The target is a phage protein from Clostridium, possibly a single domain of it.

Target sequence: MKILKINNEQFKADKIIKNQTDILGQNLNGNEVFAFRGISDFAGFTVIKEDGEGCDFDTLEPTIADLQTQIFKLTTQLINGGAL

Starting nanobody, numbered sequentially along the chain: QVQLVESGGGLVQAGGSLRLSCAASGRTFSINLMGWFRQAQGKEREFVATIHLRGGSTYYTNSVKGRFTISRDDATNTVYLQMNSLKPEDTAIYYCAANRPRGPVFLLGEEGYDYWGQGTQVTVSS

Co-folded model of the target and the binder:
């Protein structure tokens, strides 16, 4: 169990995942129990274990589908920008 | 369809306090997240605070943490922003915003909100 601390609030989850714009809390079943979307400044978000010891955000390994989506987005940007 | 109306803005000296109100009307059952944004002259609109109406959890941008408090009155469908220890840099038009994300989600960017009020001016003099 991990705790996301922000301001005077605490949010518990089994996994706390950070990507470029979001922080997601998931239980062991993979169900989302909280989310923060559209973060521009990650300062002030910290993760601890229930005993108070500091820990890192969990990471989500990209799937093949995630990578294919990224390649499509990049290719589209290159086409729209005239590089291809 | 939801309408949001802000009130409580005004002129105050640095160190002073103001309380903003945002009254929601219309299909208010269809919102579960309300928040405040502000826009200073010549700047982009920025996130200030949000409250999830299911459970009352809150989040604040760092520059207002400890000075501003967002709260809700369930009986009147009104959300408040109590602003204490005001500084000249808090001068802005304050906007109320709302939406209905699925689950316990906080939206910290303006693009995530569908409903907006007209804004109320807050001016903090030095």

All structures and binding outcomes here are predictions drawn from modelled interfaces, not measurements.

## Trial 1: Position 57

Problem: Would S57->A in the binder's CDR2 likely compromise its hold on the target?

Solution: Unlikely; the predicted hold tightens. Serine only grazes target E9, whereas alanine rests against it, perhaps suiting the nonpolar stem of the glutamate. This variant becomes the parent, the design that subsequent swaps build on.

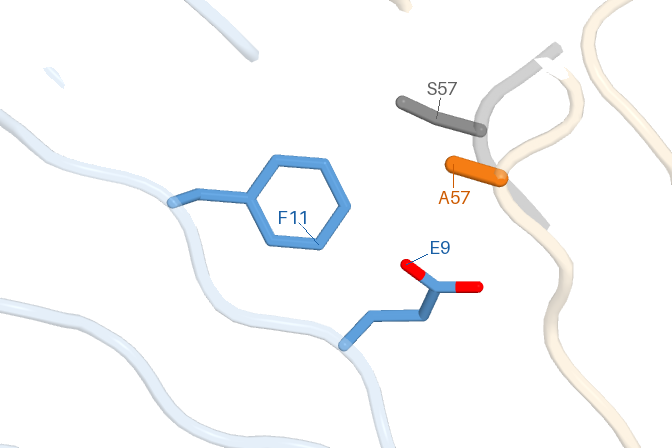
S57->A beside target E9 and F11, with the old side chain gray, the new one orange and target residues blue. Each close-up shows one of several predicted models, with close polar atoms joined by dashes; the text goes by what most predictions agree on, which may be fewer bonds.

## Trial 2: Positions 104 and 108

Problem: Does P104->L + L108->F in CDR3 leave the target bound more firmly?

Solution: No, much less firmly in the prediction, so the parent stays. Binder P104 lies against target V33 and F34, and binder L108 against R37, G38 and I39. The variant has no reliable pose, and neither swap can be blamed alone.

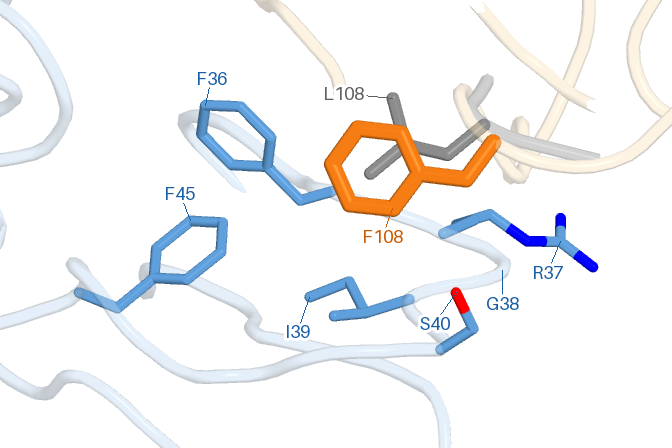
L108->F, overlaid on the parent's pose, near target F36, R37, G38 and I39.

## Trial 3: Position 106

Problem: Would replacing the parent with the F106->Y variant improve predicted binding?

Solution: No, it is a setback. Binder F106 in CDR3 nestles against target F11 and F36, while its backbone hydrogen-bonds to A35 and R37. Tyrosine yields no dependable pose; its hydroxyl may be unwelcome among these nonpolar rings.

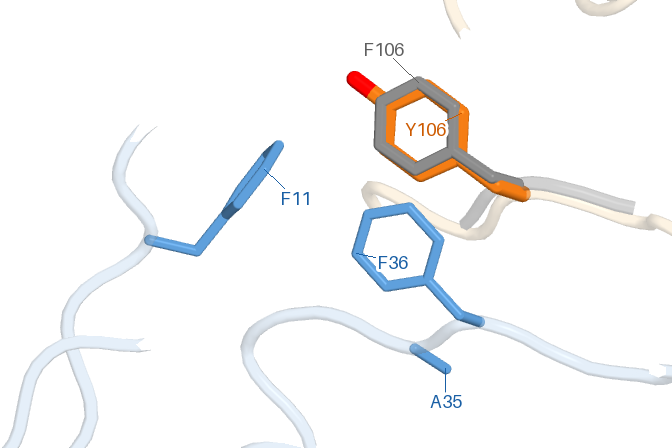
F106->Y with target F11, A35 and F36.

## Trial 4: Position 57

Problem: Would A57->N tighten or loosen the grip?

Solution: Loosen it, the model predicts. Asparagine puts a larger, polar group where alanine meets target E9, but its placement is too uncertain to explain the loss. The parent keeps alanine.

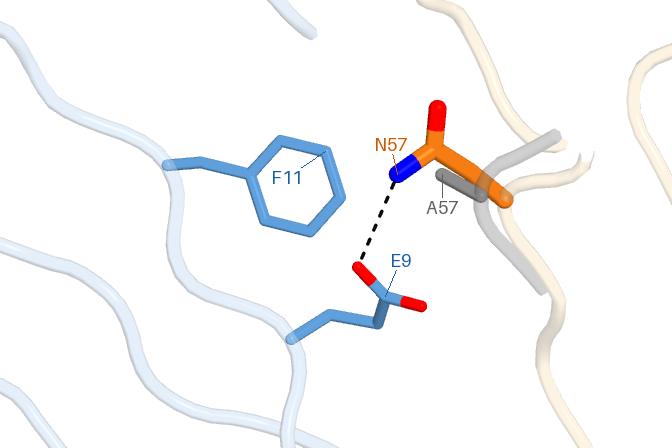
A57->N near target E9 and F11.

## Trial 5: Position 105

Problem: Would V105->Y in CDR3 likely weaken the hold?

Solution: Yes, a weaker hold is predicted, and valine stays. It sits against target A35 and R37, and its branched shape favors an extended backbone. Tyrosine gives no trustworthy pose, possibly because it is too bulky.

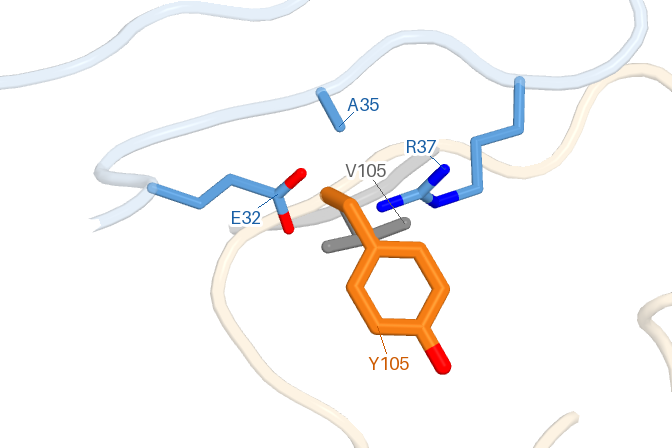
V105->Y beside target E32, A35 and R37.

## Trial 6: Positions 105 and 109

Problem: Does V105->S + G109->W in CDR3 bind more firmly than the parent?

Solution: No, predicted binding is far weaker, and both swaps are dropped. Serine offers less nonpolar surface to target A35 and R37, while tryptophan adds bulk where glycine just brushes R37 and G38. Either could matter, and no clear pose emerges.

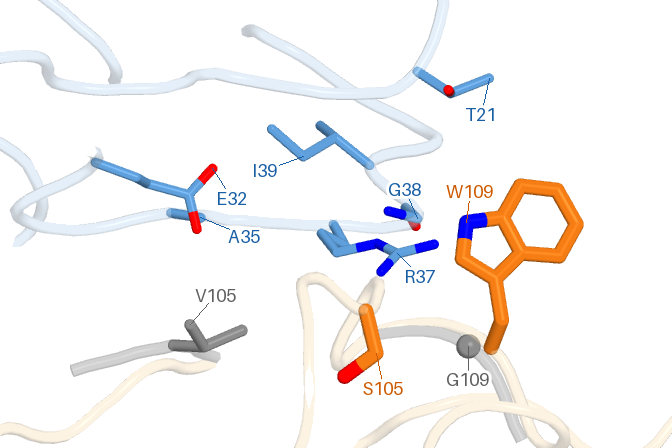
V105->S + G109->W, overlaid on the parent's pose, near target A35, R37 and G38.

## Trial 7: Position 59

Problem: Would the Y59->W variant be an improvement on the parent?

Solution: No, it is a predicted setback. Binder Y59 in CDR2 covers a hydrophobic patch formed by target I6, F36 and F45. Tryptophan leaves the pose uncertain, suggesting that the patch needs a particular ring shape.

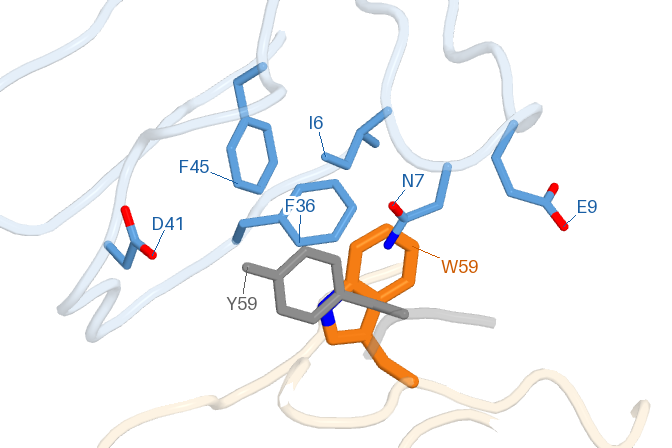
Y59->W with target I6, F36 and F45.

## Trial 8: Position 107

Problem: Would L107->F in CDR3 tighten or loosen the grip?

Solution: Tighten it, by prediction, and this becomes the parent. Both residues lean on target R37. An aromatic face can pair well with arginine's positive charge, though the unchanged contact does not establish that cause.

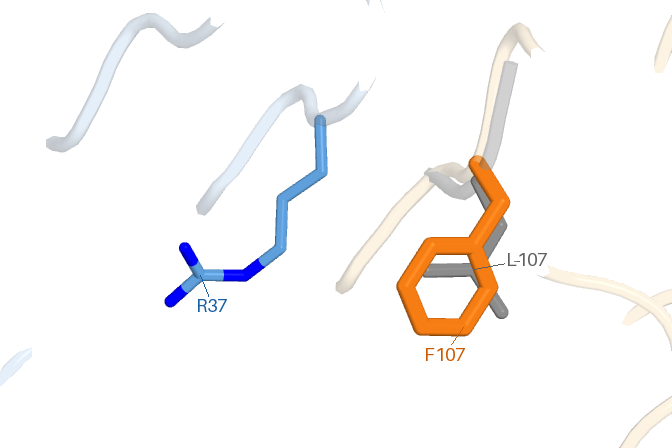
L107->F next to target R37.

## Trial 9: Positions 57 and 104

Problem: Would A57->P + P104->N likely compromise the hold?

Solution: Unlikely; the predicted hold stays about the same, as does the parent. Binder A57, now touching target F11, gives way to a proline touching both E9 and F11. Binder N104 loses V33 but keeps F34 and the backbone hydrogen bond to A35. The swaps may be neutral or may offset each other.

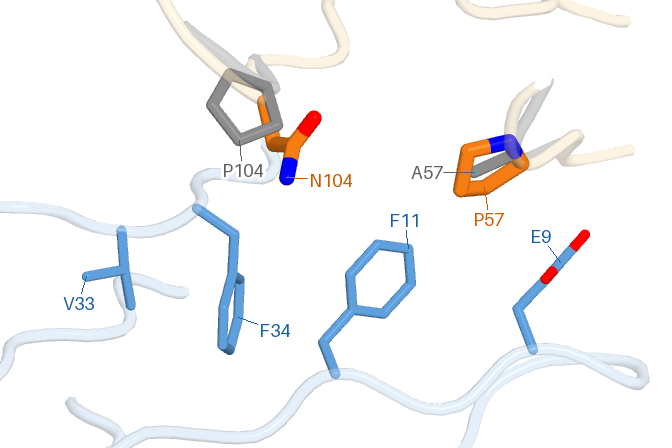
A57->P + P104->N with target E9, F11, V33 and F34.

## Trial 10: Position 108

Problem: Does L108->I leave the target bound more firmly?

Solution: No, less firmly in the model, so leucine remains. Both residues contact target F36 and I39 and form a backbone hydrogen bond with R37. These contacts do not explain the loss, though isoleucine's earlier branch may fit less comfortably.

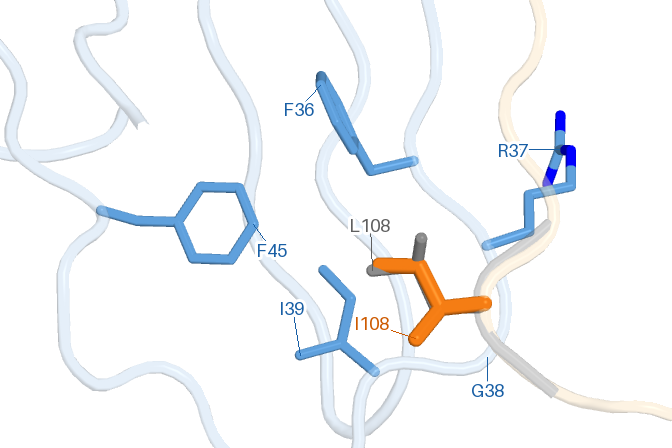
L108->I beside target F36, R37 and I39.

## Trial 11: Position 104

Problem: Would moving to the P104->Y variant improve predicted binding?

Solution: Yes, greatly, and it becomes the parent. Tyrosine trades contact with target V33 for F11, keeping F34 and the backbone hydrogen bond to A35. Its broad ring plausibly suits these aromatic neighbors better than proline's small one.

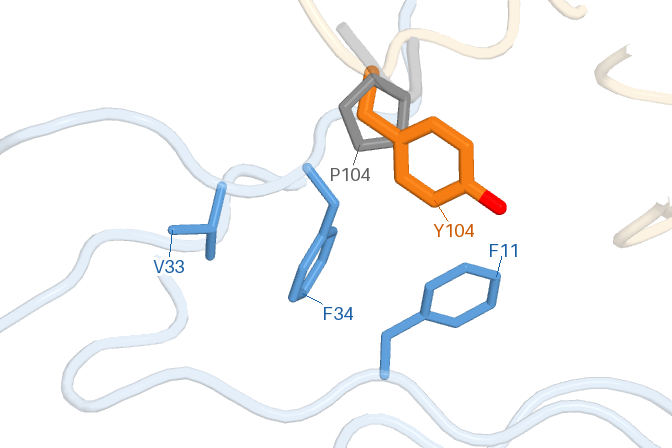
P104->Y with target F11, V33 and F34.

## Trial 12: Position 59

Problem: Would Y59->H tighten or loosen the grip?

Solution: It is predicted to loosen it, so tyrosine stays. Histidine still reaches target I6, F36 and F45, but its smaller, more polar ring probably covers them less well.

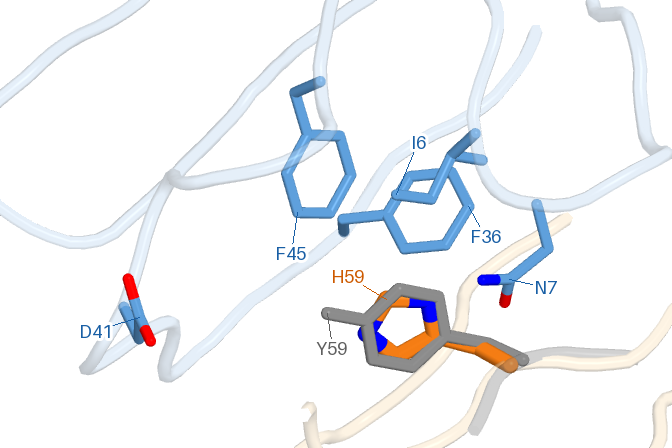
Y59->H against target I6, F36 and F45.

## Trial 13: Position 105

Problem: Would V105->F likely undermine the hold?

Solution: Yes, severely, according to the prediction. Valine's fit against target A35 and R37 gives way to an unresolved pose. Phenylalanine and tyrosine both lose here, which points to size or shape rather than the hydroxyl. Valine is kept.

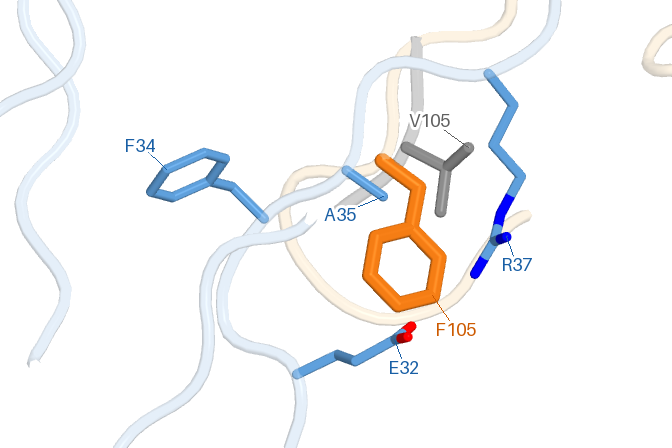
V105->F near target F34, A35 and R37.

## Trial 14: Positions 56 and 106

Problem: Does G56->R + F106->L bind more firmly than the parent?

Solution: No, far less firmly in the model, and neither swap is kept. Binder G56 in CDR2 skims target E9, but arginine finds no stable partner. Binder L106 retains F36 and the backbone bonds yet loses F11. Framework Y60 also loses its backbone hydrogen bond to target N7. Each swap's share is unknown.

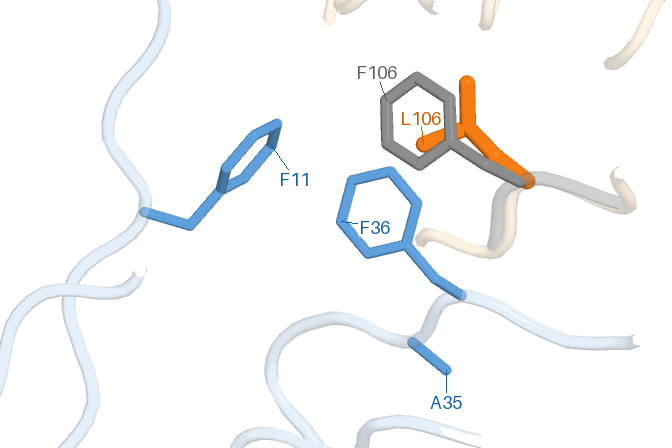
F106->L with target F11, A35 and F36.

## Trial 15: Positions 56 and 59

Problem: Would the G56->L + Y59->R variant improve on the parent?

Solution: No, it is a large predicted setback, with no credible pose. Arginine brings charge to the hydrophobic patch of target I6, F36 and F45, while leucine replaces a flexible glycine near E9. Either could be costly.

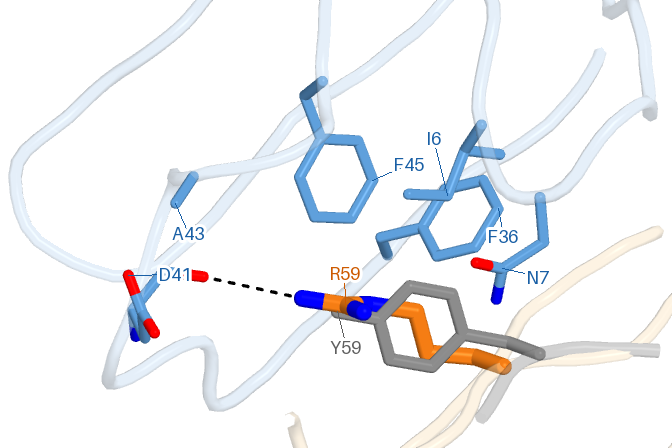
Y59->R near target I6, F36, D41 and F45.

## Trial 16: Positions 57 and 107

Problem: Would A57->N + F107->L tighten or loosen the grip?

Solution: Tighten it, the model predicts, making this the parent. Binder N57 keeps alanine's contact with target F11 and also touches and hydrogen-bonds to E9. Binder L107 still leans on R37. Binder K65 loses contact with target N7, and binder Y104 with F11.

The new hydrogen bond may help, but neither swap is isolated. This design differs from the trial 4 variant only by P104->Y, so asparagine's value seems to depend on context.

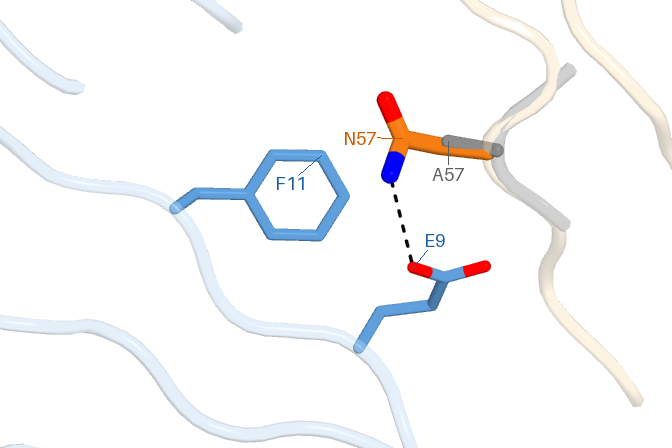
A57->N beside target E9 and F11.

## Trial 17: Position 59

Problem: Would Y59->H likely compromise the hold of this parent?

Solution: Yes, the predicted hold weakens sharply, and tyrosine stays. Histidine touches target I6, F36 and F45 and adds a hydrogen bond to N7, which binder K65 also contacts again. These gains apparently cannot replace tyrosine's coverage of the patch.

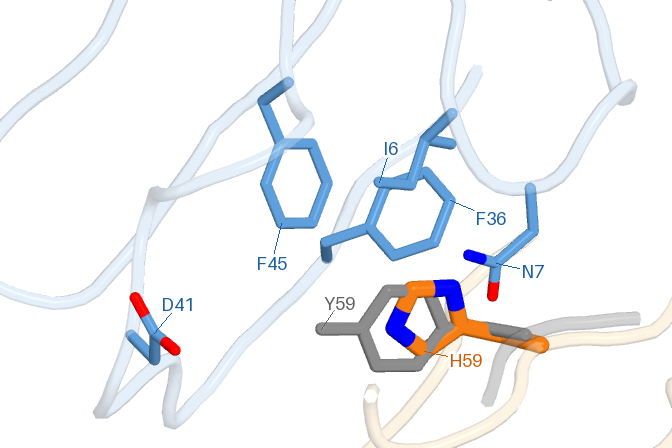
Y59->H with target I6, N7, F36 and F45.

## What this target wants

The best design comes from trial 16. It carries S57->N + P104->Y relative to the start, has a confidently modelled interface and is predicted to bind far better.

Final sequence: QVQLVESGGGLVQAGGSLRLSCAASGRTFSINLMGWFRQAQGKEREFVATIHLRGGNTYYTNSVKGRFTISRDDATNTVYLQMNSLKPEDTAIYYCAANRPRGYVFLLGEEGYDYWGQGTQVTVSS

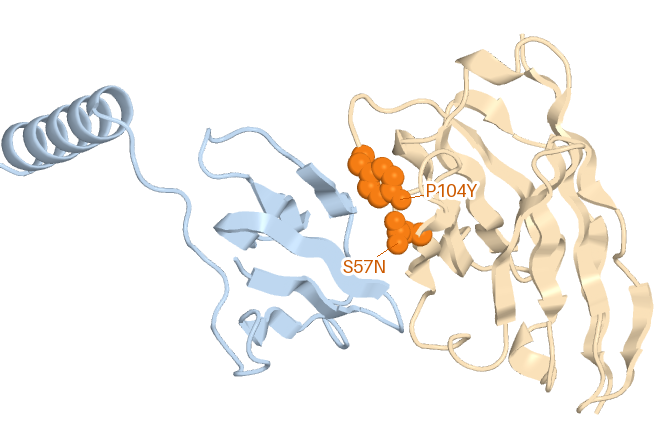
The final complex, with the target pale blue, the binder pale orange and side chains that differ from the start as orange spheres.

The predictions favor a CDR3 that runs along the target's strand, with backbone hydrogen bonds from binder 104, 106 and 108 to target A35 and R37. They favor tyrosine at 104 against F34, compact valine at 105, phenylalanine at 106 against F11 and F36, and leucine at 108 against I39. Position 107 accepts leucine or phenylalanine against R37.

In CDR2, they favor tyrosine at 59 over target I6, F36 and F45. Position 57 takes a small residue near E9, with asparagine faring well alongside binder Y104 and L107. Binder T58, Y60 and N62, never varied, add hydrogen bonds to target E9, N7, D41 and A43.

The predictions argue against aromatics at 105, tyrosine at 106, isoleucine at 108, and histidine or tryptophan at 59. Replacing G56 or G109 is tested only in losing pairs, so the case for those glycines is less certain.